Side-chain changes at the interface of a nanobody and a DUF5026 protein

The target is a DUF5026 domain-containing protein from Lachnospiraceae: MLIIRNPTNVFDVNEVHRGTLIYAKHKTWSDPEMGFVVSVTGNKLIVQYPPRIGNVTNHFFVYADEVANGDWEIRYSNDLQVISKHPDGGE

The starting binder is a 116-residue nanobody: EVQLVESGGGQVETGGSLRLSCQASGSPLSKYLAAWFRQRPGKEREFVATIGRSGDRITYGSSVKGRFTISRDNAKSTVYLQMNSLKPEDTAVYYCYAITYEDNSWGQGTQVTVSS

Folding the sequences together gives this model.
Amino acid sequence: MLIIRNPTNVFDVNEVHRGTLIYAKHKTWSDPEMGFVVSVTGNKLIVQYPPRIGNVTNHFFVYADEVANGDWEIRYSNDLQVISKHPDGGE
Amino acid sequence: EVQLVESGGGQVETGGSLRLSCQASGSPLSKYLAAWFRQRPGKEREFVATIGRSGDRITYGSSVKGRFTISRDNAKSTVYLQMNSLKPEDTAVYYCYAITYEDNSWGQGTQVTVSS
Repeated sequence: MLIIRNPTNVFDVNEVHRGTLIYAKHKTWSDPEMGFVVSVTGNKLIVQYPPRIGNVTNHFFVYADEVANGDWEIRYSNDLQVISKHPDGGE
Repeated sequence: EVQLVESGGGQVETGGSLRLSCQASGSPLSKYLAAWFRQRPGKEREFVATIGRSGDRITYGSSVKGRFTISRDNAKSTVYLQMNSLKPEDTAVYYCYAITYEDNSWGQGTQVTVSS
């Protein structure tokens, strides 16, 4: 499971860690982004994608509460072979 | 489910160029974020380049930036990787990757060999 829901929503460090590939789309975005996790702080992922030329900011934040709230479409992988999906109905 | 087939790999001398193609079928490529990854001998698969669904949001790995160009032609359901100024360390199997929330797929890969 991508998040653990007790008593607050946090990311499961056995499922997601530094180096995890993330495909993500927030419901308010017109386009998805893909990048790699550079930090997991319990309730927050920092996902970085390779810098674009002239880009000062090349990352985004995913909050565990937003994931629990259904605000994100997420796929993730630790080995680039198994590509997990959240939500997948198993939570 | 989308299927991807790479082509255009081969052997080339240092300083040469190759263009890889990735043909999609089974689903419209325009729905997918597309990328190229590669696996060098004895190494893990590594990121090369990405391109957004409409041909924007292009990024490159640091080792290929300025030498490689990703592009796409959604009308032809094809993603391209133009590889210039090739070096022996670019020798790898190159994989096309396409992903949406509903679906994702890897190609079988195409070998690129850069001789000294």

Both chains are numbered sequentially, without antibody numbering conventions. The target site combines strand residues, including Y23, M34, F36, E73 to R75, K85 and H86, with loops around D31, P50 and L80. The binder's CDR2 faces target D31, E33 and R52, its framework covers target M34, F36, P50 and L80, and its CDR3 lies along target Y23, R75 and I83 to P87. All structures and shifts in binding described here are computed, and none has been checked by measurement. Each candidate is compared with the template, the best design so far.

The first candidate combines Y to R at position 97 with Y to P at position 101, and is predicted to be strongly affinity-reducing. No reliable pose emerges. In the template, binder Y101 hydrogen-bonds through its backbone to target Y23 and R75, and packs against E73, I74 and K85 to P87. Proline lacks both the aromatic ring and the backbone NH, although a charge buried near target M34 could also be responsible.

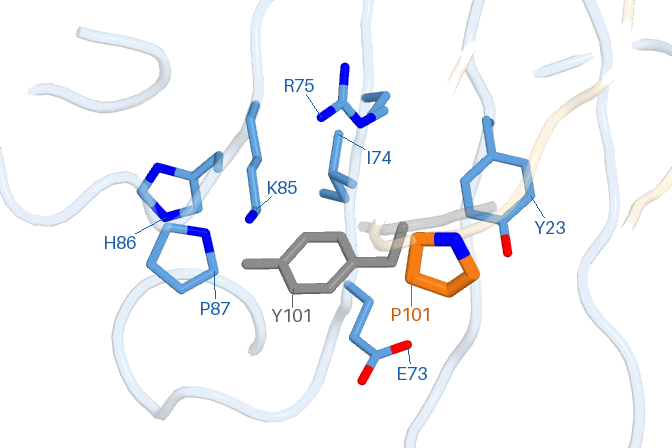
Y to P at position 101, overlaid on the template's pose near target Y23, R75 and H86, with the old side chain gray, the new one orange and target residues blue. The close-ups each come from a single predicted structure, whose polar contacts are dashed; only those that persist from model to model count as bonds in the text.

L to F at position 33, with Y to L at position 101, is expected to lower affinity. Binder L33 in CDR1 rests on target M34. Both replacements are hydrophobic, but their placement is uncertain, so a poor fit at either position remains possible.

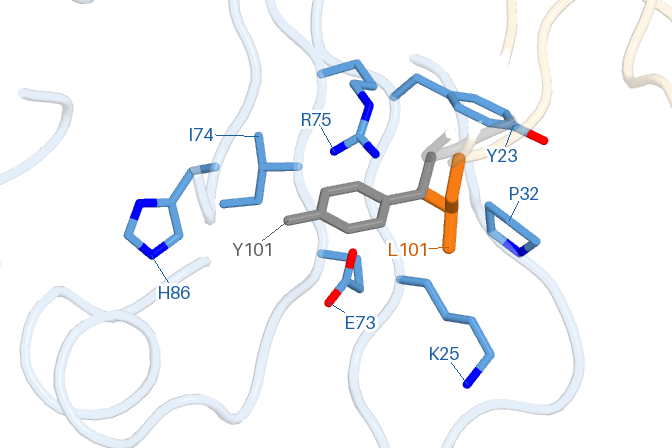
Y to L at position 101, beside target Y23, E73 and R75.

With T to I at position 50 and N to Y at position 104, the binder is expected to bind more tightly. Binder I50 touches target M34, as threonine did. Binder Y104 keeps the contact with target I83, adds a hydrogen bond to its backbone and reaches R75, which plausibly explains the gain. Both changes enter the template.

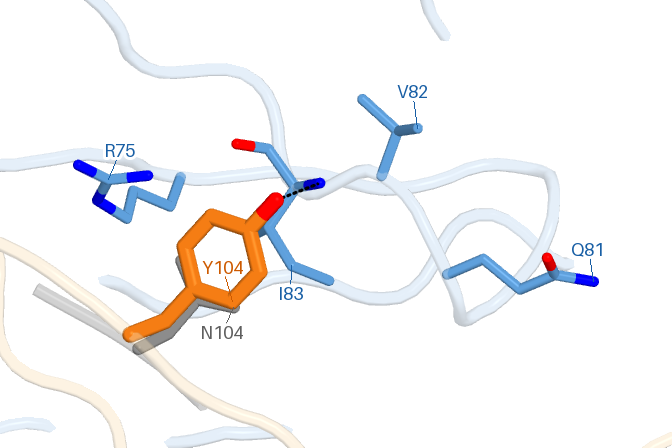
N to Y at position 104, beside target R75 and I83.

When Y to M at position 97 and Y to D at position 104 are applied, modelled binding strengthens. Flexible binder M97 reaches target M34 as well as I83. Binder D104 gives up the hydrogen bond to target I83 but forms a salt bridge with R75. Either the packing or the charge pairing could account for this, and both changes are carried forward.

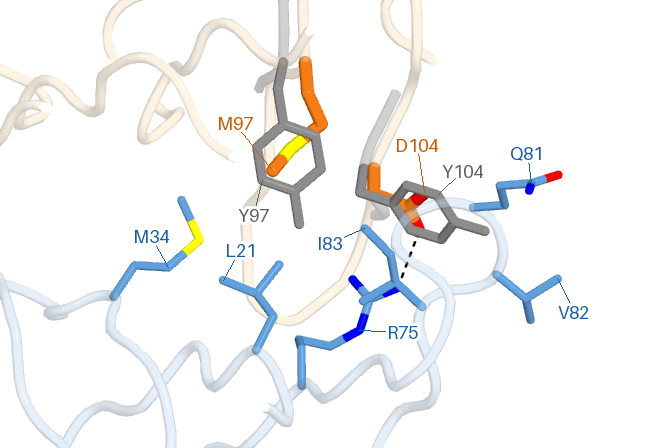
Y to M at position 97 and Y to D at position 104, near target M34, R75 and I83.

Once Y to F at position 101 and D to Q at position 103 are in the sequence, predicted affinity is much lower. Binder Q103 preserves the backbone hydrogen bond to target R75. Binder F101 retains only target E73 and R75, losing the hydrogen bond to the H86 backbone. This suggests that the tyrosine hydroxyl holds the ring in place.

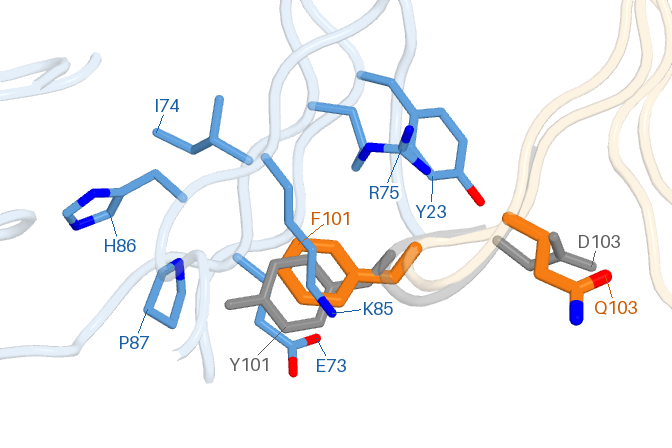
Y to F at position 101 and D to Q at position 103, near target E73, R75 and H86.

The main point about R to N at position 57, paired with Y to Q at position 101, is that it greatly weakens the computed interaction. Binder N57 in CDR2 loses arginine's salt bridge to target E33. Binder Q101, though polar, reproduces none of tyrosine's hydrogen bonds and lies against target Y23 and P32.

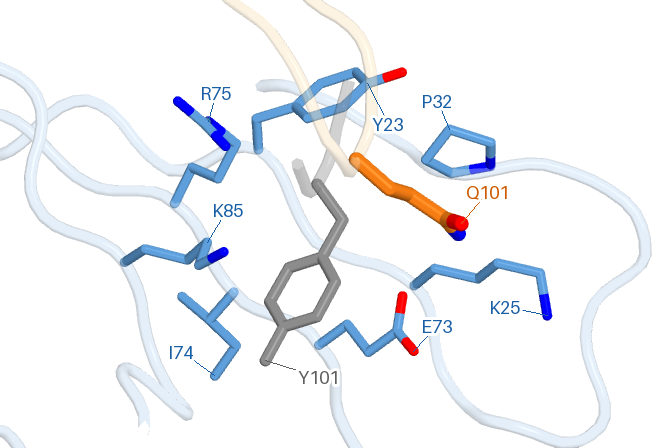
Y to Q at position 101, among target Y23, P32 and E73.

L to I at position 33, together with Y to L at position 101, is predicted to be affinity-reducing. Binder I33 keeps target Y23 and M34 but loses P32 and E33. Binder L101 settles by target Y23, K25, P32 and E73 without hydrogen bonds, so hydrophobic packing alone seems a poor substitute for tyrosine.

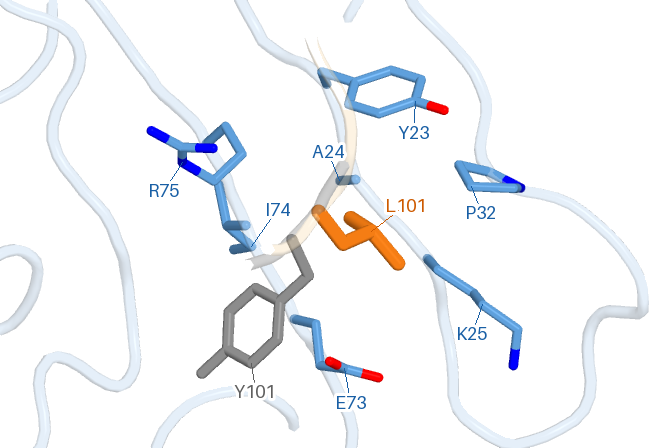
Y to L at position 101, beside target Y23, K25 and P32.

T to A at position 59, with Y to K at position 101, is expected to lower affinity sharply. The complex cannot be modelled with confidence. Alanine trims a CDR2 side chain that rests on target P50, while lysine may be repelled by target R75 and K85.

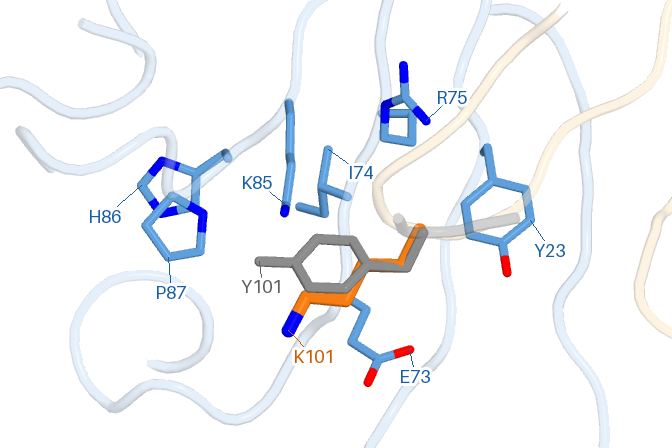
Y to K at position 101, overlaid on the template's pose near target E73, R75 and K85.

With Y to L at position 101 and E to K at position 102, the binder is expected to bind far less tightly. Reversing the charge at binder position 102 trades a salt bridge with target K85 for one with E73. Binder L101 again lies toward target P32 and the whole pose shifts, so the new pairing apparently cannot replace the lost anchoring.

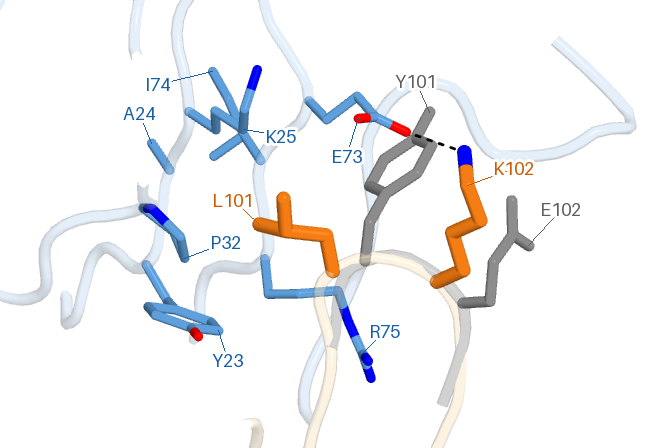
Y to L at position 101 and E to K at position 102, near target Y23, P32 and E73.

When R to H at position 53 and R to Y at position 57 are applied, predicted binding weakens greatly. In the template these CDR2 arginines pair with target D31 and E33, respectively. Removing both charges leaves no dependable pose, and their contributions cannot be separated.

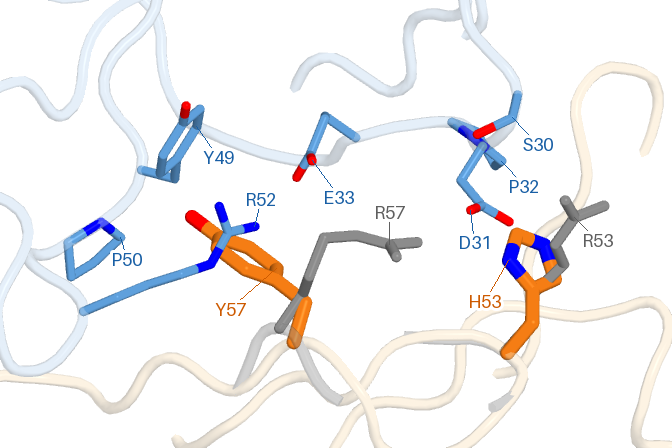
R to H at position 53 and R to Y at position 57, overlaid on the template's pose near target D31, E33 and R52.

Once A to Y at position 35 and T to H at position 100 are introduced, computed affinity is much lower. Binder A35 only grazes target M34, and binder T100 hydrogen-bonds through its backbone to target R75. Larger rings may crowd either spot, but no reliable structure is available to show this.

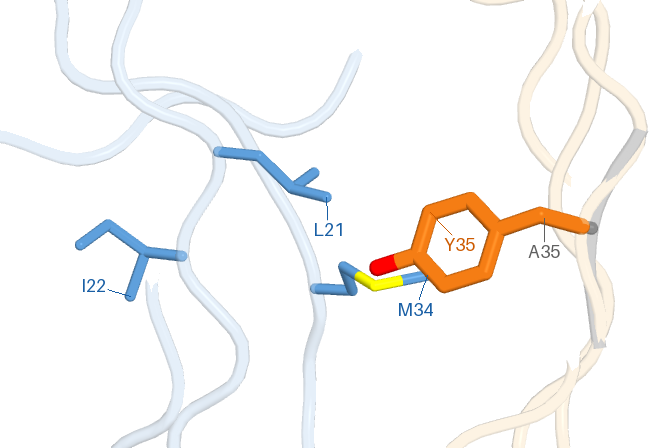
A to Y at position 35, overlaid on the template's pose near target L21, I22 and M34.

The combination of R to T at position 53 and Y to R at position 101 greatly weakens the predicted interaction. Threonine cannot keep the salt bridge to target D31, and arginine brings positive charge toward target R75 and K85. The pose is uncertain, so repulsion is only a possible cause.

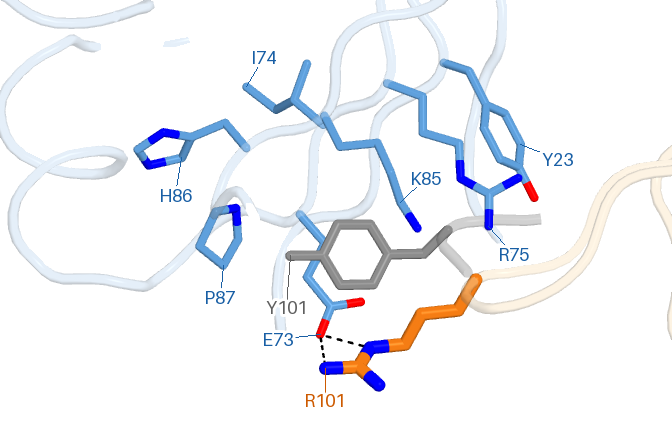
Y to R at position 101, near target E73, R75 and K85.

Y to K at position 101, with D to K at position 104, is predicted to be strongly affinity-reducing. No convincing pose is found. Besides removing the tyrosine, this candidate probably turns the attraction between binder position 104 and target R75 into repulsion.

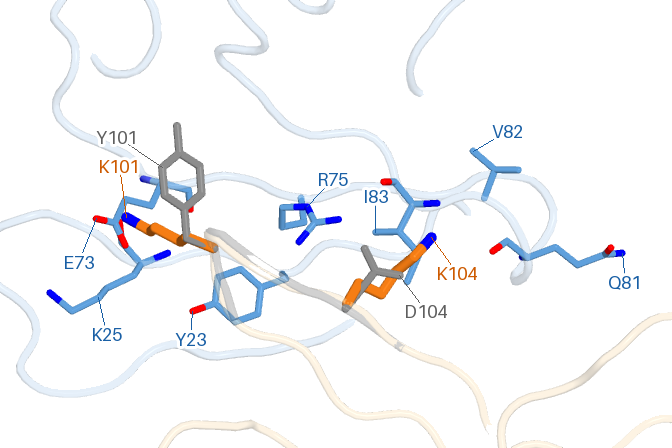
Y to K at position 101 and D to K at position 104, overlaid on the template's pose near target E73, R75 and I83.

I to T at position 50, with R to S at position 53, is expected to raise affinity. The restored binder T50 only brushes target M34, and binder S53 abandons arginine's contacts with target S30, D31 and P32. Elsewhere, binder F37, T59 and Y101 gain packing on target M34, R52 and P87, respectively. The lost contacts do not explain the improvement, though the binder may seat better. Both changes enter the template.

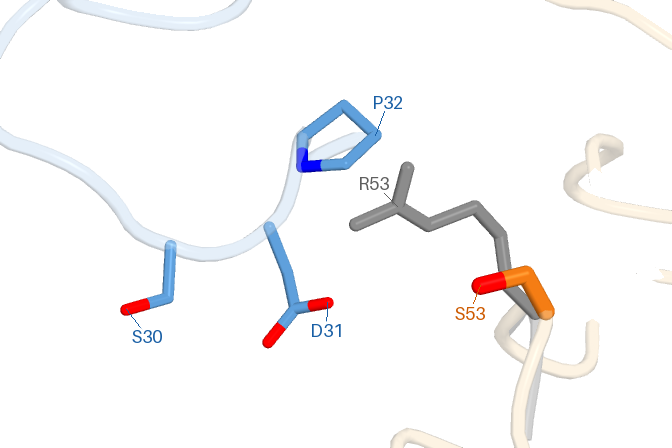
R to S at position 53, beside target S30, D31 and P32.

With T to I at position 50 and Y to M at position 101, the binder is expected to bind far less tightly. Binder I50 regains target M34. Binder M101 still packs along target E73 to R75, but makes no hydrogen bonds and loses K85 to P87. Since isoleucine featured in earlier templates, methionine is the likelier cause.

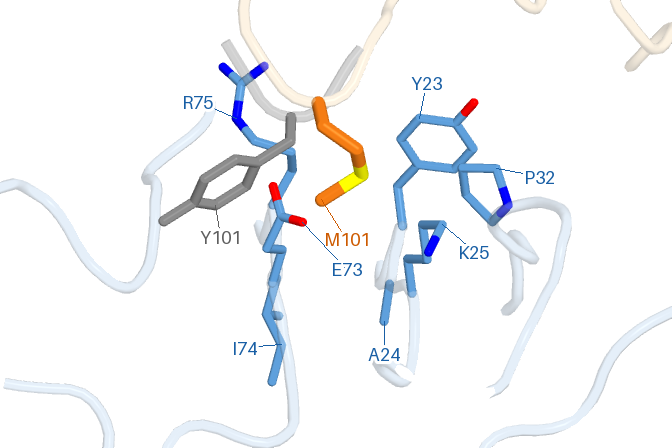
Y to M at position 101, among target Y23, P32 and R75.

When Y to L at position 101 and D to L at position 104 are applied, modelled binding weakens greatly. Binder L101 keeps a backbone hydrogen bond to target R75 but no longer reaches H86. Binder L104 touches only target I83, forfeiting the salt bridge. Both losses probably loosen CDR3.

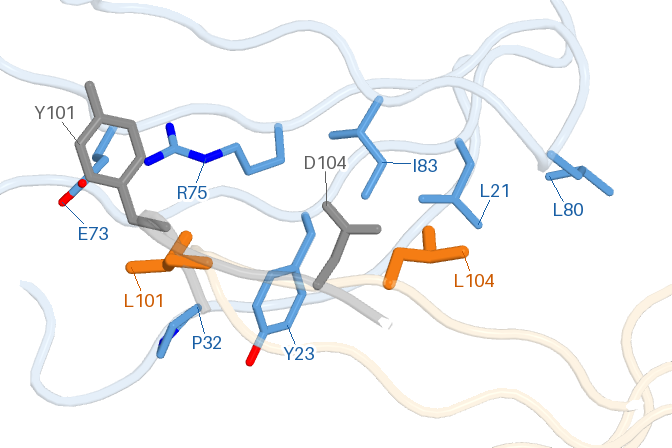
Y to L at position 101 and D to L at position 104, near target Y23, R75 and I83.

Once I to D at position 99 and D to W at position 104 are in place, predicted affinity is much lower. The binder's placement is unresolved. Aspartate may be unsuited to the space where binder I99 packs on target Y23, R75 and I83, and tryptophan cannot form the salt bridge to R75.

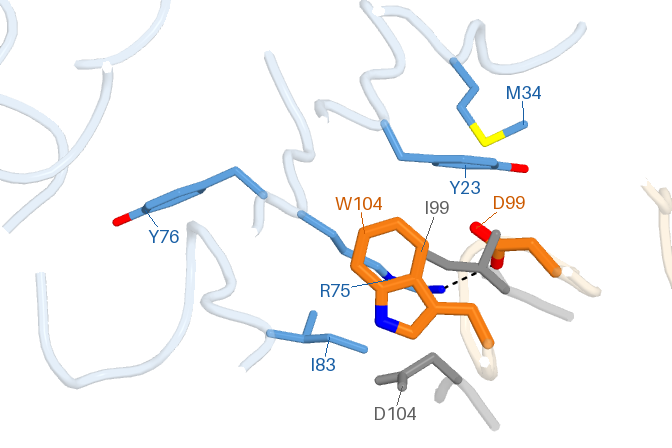
I to D at position 99 and D to W at position 104, overlaid on the template's pose near target Y23, R75 and I83.

The best design differs from the start by R to S at position 53, Y to M at position 97 and N to D at position 104. It is predicted to bind far better than the starting nanobody, with a confidently modelled interface.

Its sequence is: EVQLVESGGGQVETGGSLRLSCQASGSPLSKYLAAWFRQRPGKEREFVATIGSSGDRITYGSSVKGRFTISRDNAKSTVYLQMNSLKPEDTAVYYCMAITYEDDSWGQGTQVTVSS

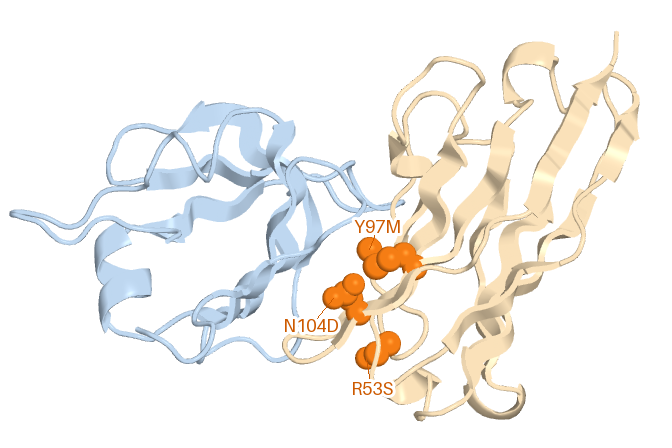
The final complex, with the target pale blue, the binder pale orange and side chains that differ from the start shown as orange spheres.

Against this target, the predictions favor a CDR3 anchored by Y101, whose ring and hydrogen bonds connect target Y23, R75, H86 and P87. Every candidate replacing it fares worse, even with phenylalanine, although each carries a second change. They also favor binder D104 opposite target R75, binder E102 opposite target K85, and hydrophobic binder M97 and I99 over target M34, Y23 and I83.

Outside CDR3, the favored design keeps L33 on target Y23 and M34, R57 paired with target E33, and T59 on target P50. Its framework residues F37, R45, F47 and W106, which remain unvaried, cover target M34, F36 and L80. Small polar residues suffice at binder positions 50 and 53, where the salt bridge to target D31 appears dispensable. The predictions argue, with the caution that paired changes require, against positive charge at binder positions 101, 102 and 104, charge at 97 and 99, and added bulk at 35 and 100.